The surface covered by this nanobody is a largely helical patch of an ABC transporter C-terminal domain-containing protein from Auritidibacter ignavus, where leucines and a tryptophan lie among acidic side chains. All structures and binding effects described here are computed, and none is measured.

Target sequence: MAERPAVGNIWPTLADLGSIERKLEKLNTELTELEEKMVAHDQTDFEGLADLTAQVSGLREEIDTKESRWLELLDAVES

Starting nanobody: QVQLQESGGGLVQPGGSLRLSCAASGTISRLLRAGWYRQAPGKERELVASIFRGGSPTYAESVEGRFTISRDNVKNTLYLQMNSLKPEDTAMYYCRDEVRGSWGQGTQVTVSS

Residues are numbered sequentially along each chain, without an antibody numbering scheme. At the outset, the binder's CDR1 lies against target Leu17, Glu21, Leu24, Glu67, Trp70, Leu74 and Glu78. CDR2 meets target Leu24, Glu25 and Asn28, and CDR3 meets Glu67, Trp70 and Leu71. Each step alters the best design so far, called the reference, and is compared with it.

## Step 1: Proline 57

P57T improves predicted binding and enters the reference. Neither proline nor threonine at this CDR2 position keeps steady contact with the target, so contacts do not explain the gain. Removing proline's ring may let the backbone settle differently.

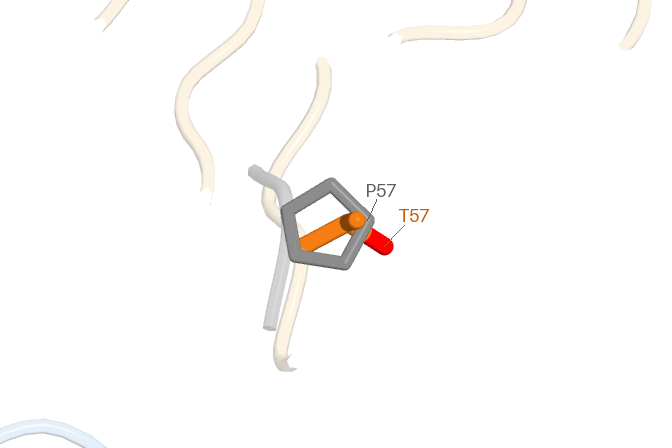
P57T, with no target residue near enough to draw; close-ups show old side chains in gray, new ones in orange and target residues in blue. Only one of the repeated predictions is pictured each time, with dashes for its possible hydrogen bonds; only those that persist from model to model count as bonds in the text.

## Step 2: Phenylalanine 52

F52G comes out far behind in the prediction and is dropped. The binder's Phe52, in CDR2, rests against target Leu24, Glu25 and Asn28. Glycine removes that whole packing surface and loosens the backbone, which probably explains why no reliable complex emerges.

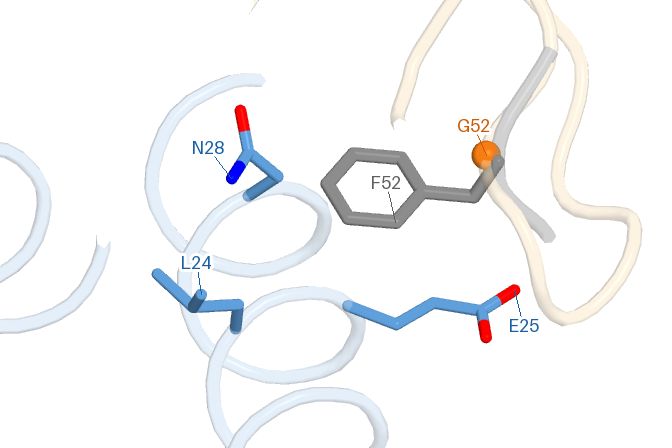
F52G laid onto the earlier pose, beside target Leu24, Glu25 and Asn28.

## Step 3: Arginine 30

With R30K, predicted binding is greatly improved, and the variant becomes the reference. In CDR1, Arg30 packs against target Leu17, Trp70 and Leu74 and forms a salt bridge with Glu21. Lysine keeps only the salt bridge, and the binder shifts.

Binder Arg33 gains a salt bridge with target Asp64, and Gln1 a backbone hydrogen bond with Glu78. Binder Phe52 leaves target Glu25 and Asn28 and now lies against Leu31, Arg60 and Ile63. The benefit seems to come from this repositioning, since position 30 itself loses contacts.

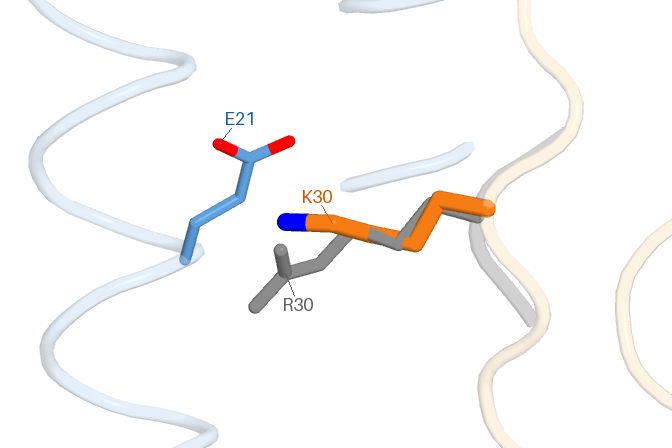
R30K near target Glu21, with the old binder laid onto the new pose.

## Step 4: CDR2 and CDR3

F52M/R53G/R100S is far inferior by the score and is set aside. The swaps replace the binder's Phe52 ring with a flexible chain, remove Arg53's salt bridge to target Glu25, and shorten Arg100, which lies along target Trp70, Leu71 and Leu74. The binder has no dependable placement, and any of the three could be responsible.

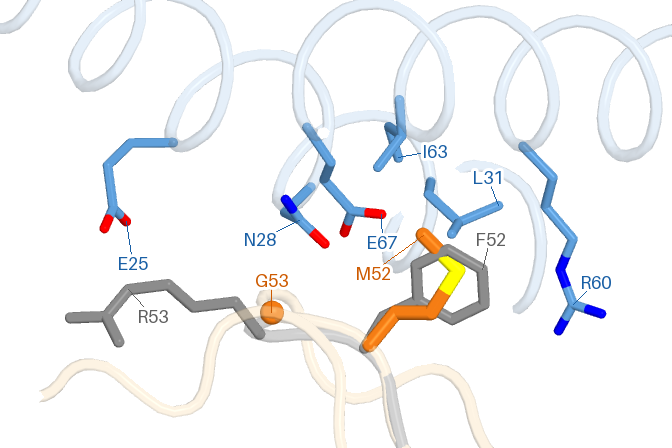
F52M and R53G laid onto the earlier pose, near target Glu25, Leu31, Arg60 and Ile63.

## Step 5: CDR1 and CDR2

T27E/R53D/S56F sharply reduces predicted binding, so the reference stands. Binder Thr27 only grazes target Glu78, and Arg53 pairs with Glu25, so both new acids risk meeting a like charge. Phe56 also lacks the hydroxyl of Ser56, which hydrogen-bonds to target Glu35 and Arg60. The pose becomes uncertain, with no single cause isolated.

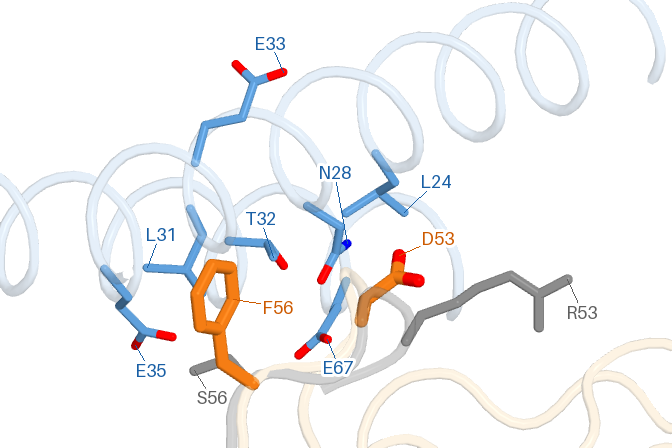
S56F and R53D laid onto the earlier pose, near target Asn28, Leu31, Glu35 and Glu67.

## Step 6: Valine 99

V99T falls far behind in the prediction and is not kept. In CDR3, Val99 packs against target Glu67 and Trp70. Threonine is similar in shape but trades a methyl for a hydroxyl, and no convincing pose results. With these neighbouring residues, the spot may suit a nonpolar group better.

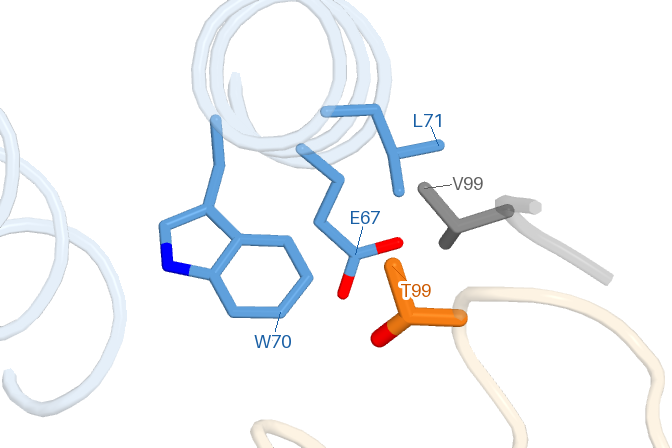
V99T beside target Glu67, Trp70 and Leu71.

## Step 7: Positions 32, 52 and 99

L32T/F52Y/V99T is superior by the score, and all three swaps pass into the reference. Binder Thr32 keeps leucine's contacts with target Glu67 and Trp70 and adds Leu71. Tyr52 retains the packing on target Leu31, Arg60 and Ile63, and also reaches Asp64 with a hydrogen bond. Thr99 now sits against target Ser68 and Leu71, a different setting that may explain why the swap from step 6 is tolerated here.

Elsewhere, binder Lys30 trades its salt bridge with target Glu21 for packing on Trp70. Binder Ile28 gains contact with target Asp75, and Arg33 forms a backbone hydrogen bond with Glu67, while Gln1 loses its bond to Glu78. This step alone cannot divide the credit among the swaps.

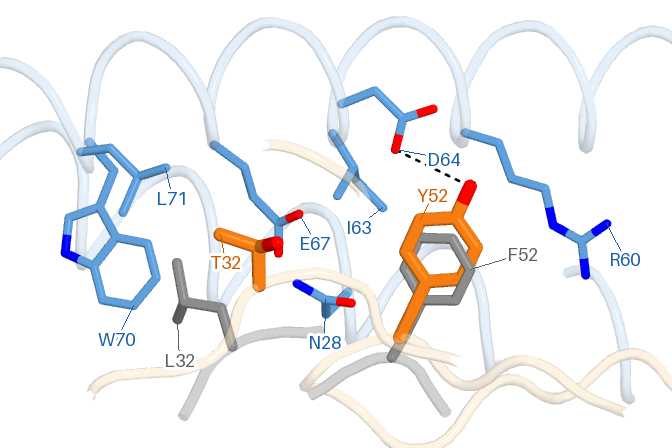
F52Y and L32T among target Arg60, Ile63, Asp64, Glu67, Trp70 and Leu71.

## Step 8: A swap in each loop

Predicted binding is much reduced by L31P/R53I/R100S, which is discarded. Binder Leu31 only brushes target Trp70, but proline could distort CDR1. Arg53 now lies against that tryptophan and Arg100 against target Leu71, and their shorter replacements may not reach. No firm pose remains to separate these effects.

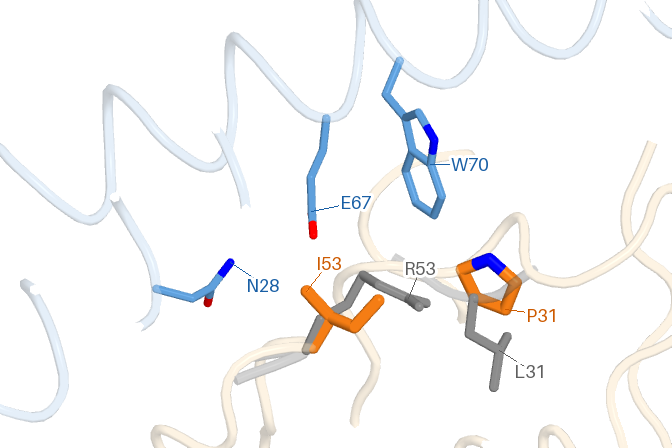
R53I and L31P laid onto the earlier pose, near target Asn28, Glu67 and Trp70.

## Step 9: Tyrosine 52

Y52F is far inferior by the score, and tyrosine stays. Phenylalanine still packs against target Arg60 and Ile63, but loses Leu31 and Asp64, including the hydrogen bond. Because only a hydroxyl is removed, this swap isolates its value in the current design. The bond to Asp64 probably helps seat the ring.

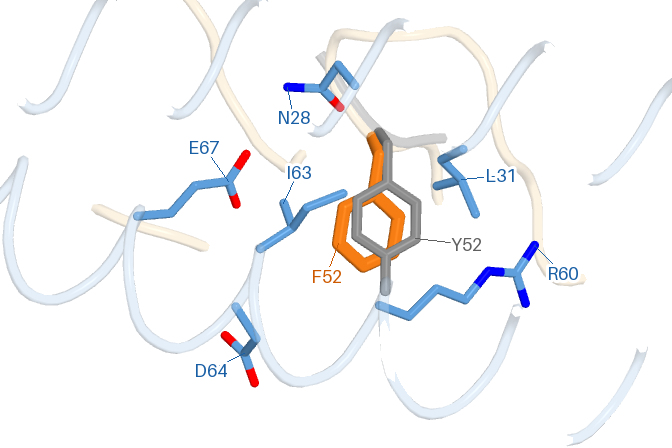
Y52F beside target Leu31, Arg60, Ile63 and Asp64.

## Step 10: Positions 28, 56 and 58

I28G/S56I/T58I comes out well behind in the prediction, leaving the reference as it is. Glycine removes binder Ile28's packing on target Leu74 and Asp75. The isoleucine side chains cannot replace the hydrogen bonds from Ser56 to target Glu35 and Arg60, or from Thr58 to Arg60. Either kind of loss could account for the unsettled pose.

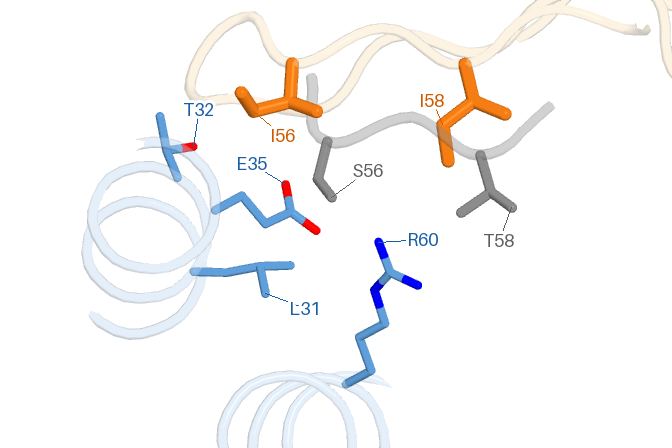
S56I and T58I near target Leu31, Thr32, Glu35 and Arg60.

## Step 11: Threonine 99

T99Y strongly reduces predicted binding and is rejected. The binder's Thr99 fits against target Ser68 and Leu71, whereas the tyrosine variant has no trustworthy pose. A large ring probably lacks room so close to the helix.

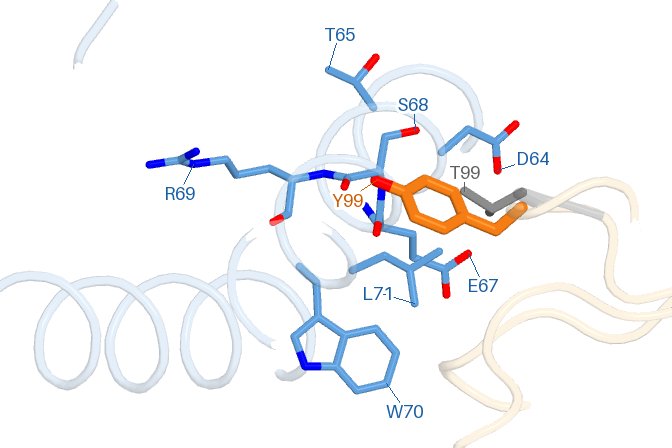
T99Y laid onto the earlier pose, near target Glu67, Ser68 and Leu71.

## Step 12: Threonine 32

By the score, T32I is far inferior, so threonine remains. Binder Thr32 nestles against target Glu67, Trp70 and Leu71. Isoleucine is larger and has no hydroxyl, and the complex cannot be modelled reliably. Leucine occupies this position in earlier references, so any preference for a small or polar residue may belong to the present arrangement.

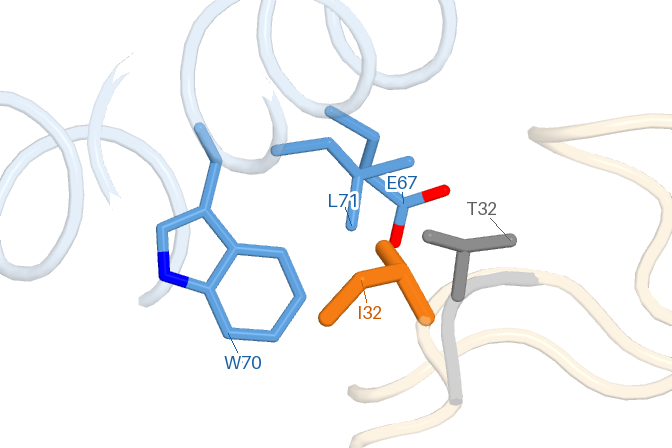
T32I laid onto the earlier pose, beside target Glu67, Trp70 and Leu71.

## Step 13: Positions 28, 54 and 56

I28V/G54A/S56R lands far behind in the prediction and goes no further. Valine shortens the binder side chain that touches target Leu74 and Asp75. Alanine may disturb the backbone hydrogen bond from Gly54 to target Asn28, and Arg56 brings bulk and positive charge near target Arg60. The placement is unresolved, and the swaps cannot be judged separately.

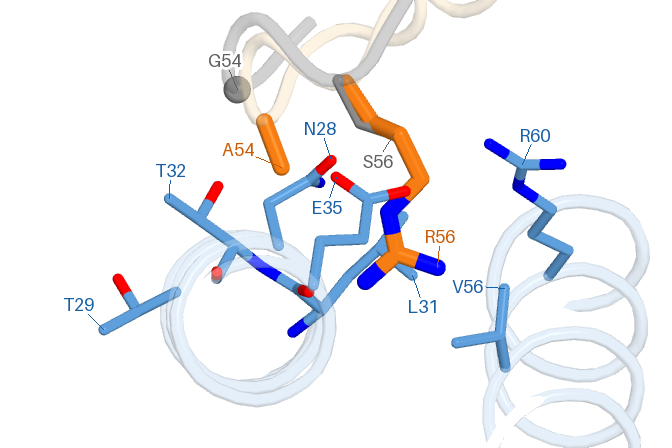
S56R and G54A laid onto the earlier pose, near target Asn28, Leu31, Glu35 and Arg60.

## Step 14: Arginine 53

Under R53K, predicted binding is greatly reduced, and arginine is retained. Binder Arg53 packs against target Trp70, while lysine makes only glancing contact with Asn28, Glu67 and Trp70. Positive charge alone appears insufficient. Arginine's flat guanidinium group may lie better against the indole ring.

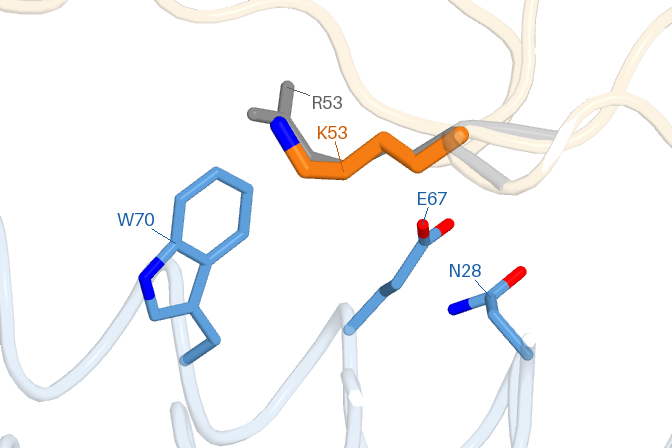
R53K near target Asn28, Glu67 and Trp70.

## Step 15: Positions 54, 57 and 99

G54L/T57Y/T99N is much inferior by the score and is not adopted. Leucine adds bulk where the binder's backbone bonds to target Asn28, and tyrosine enlarges a residue that just skims target Arg60. Asparagine changes the shape presented to target Ser68 and Leu71. Crowding is plausible, but without a credible pose the cause stays open.

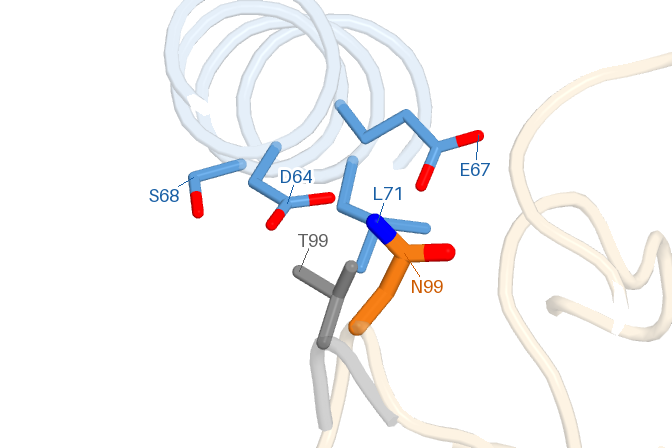
T99N laid onto the earlier pose, near target Asp64, Glu67, Ser68 and Leu71.

## Step 16: Charge at position 53

R53D comes out far behind in the prediction, and the reference is unchanged. Aspartate loses the packing on target Trp70 and only grazes Asn28 and Glu67, whose charge may repel it. A new contact between binder Ile28 and target Glu78 does not compensate. As with lysine, the common loss is firm contact with the tryptophan.

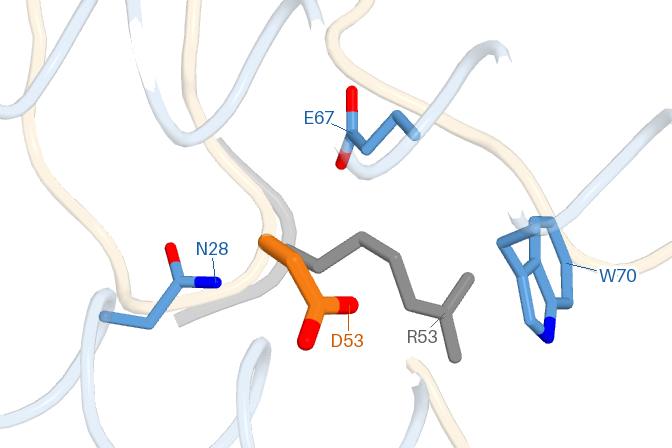
R53D near target Asn28, Glu67 and Trp70.

## Step 17: Three neighbours in CDR1

K30R/L31F/T32L greatly reduces predicted binding and is left out. Binder Lys30 lies against target Trp70 and Leu74, Leu31 skims Trp70, and Thr32 contacts Glu67, Trp70 and Leu71. All three swaps add bulk around the same tryptophan, and no clear pose emerges. This fits steps 3 and 12, though it isolates no swap.

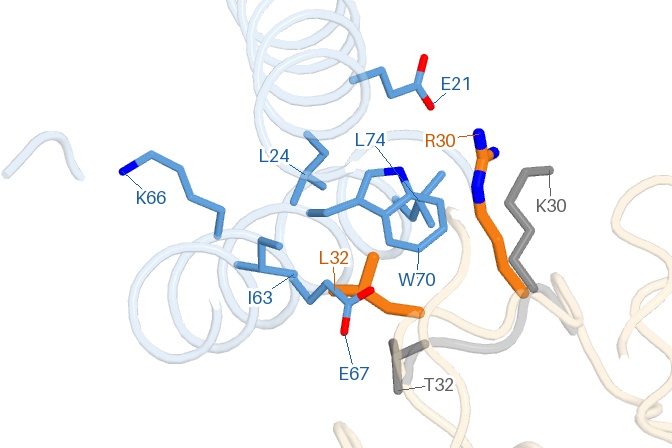
T32L and K30R laid onto the earlier pose, near target Glu67, Trp70 and Leu74.

## The resulting design

The best design is the reference from step 7, carrying R30K/L32T/F52Y/P57T/V99T. It comes out far ahead of the start in the prediction, with a confidently modelled interface.

Final nanobody: QVQLQESGGGLVQPGGSLRLSCAASGTISKLTRAGWYRQAPGKERELVASIYRGGSTTYAESVEGRFTISRDNVKNTLYLQMNSLKPEDTAMYYCRDETRGSWGQGTQVTVSS

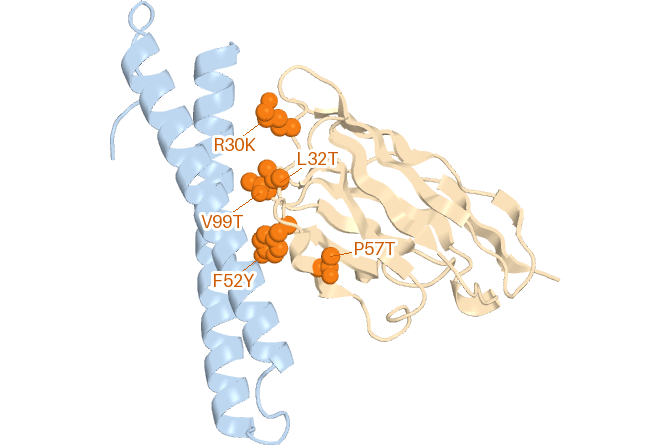
The whole final complex, with the target in pale blue, the binder in pale orange and side chains that differ from the start as orange spheres.

On this target, the predictions favor a binder that surrounds Trp70 and bonds to the charged residues nearby. Single swaps give the clearest support for binder Tyr52, whose ring packs on the target and whose hydroxyl reaches Asp64, and for Arg53 against Trp70. They also favor lysine over arginine at binder position 30, threonine over isoleucine at 32, and a compact residue at 99 whose best identity depends on its neighbours. Threonine is preferred to proline at 57, for reasons the contacts leave open.

The model also supports keeping binder Ile28 and Arg100 against target Leu74 and Leu71, Arg33 paired with Asp64, Gly54 beside Asn28, and the small hydroxyl-bearing Ser56 and Thr58 at Arg60. These are less certain, because they change only in combinations or not at all. The predictions disfavor extra bulk at binder positions 32 and 99, lysine or aspartate at 53, and loss of the ring or hydroxyl at 52.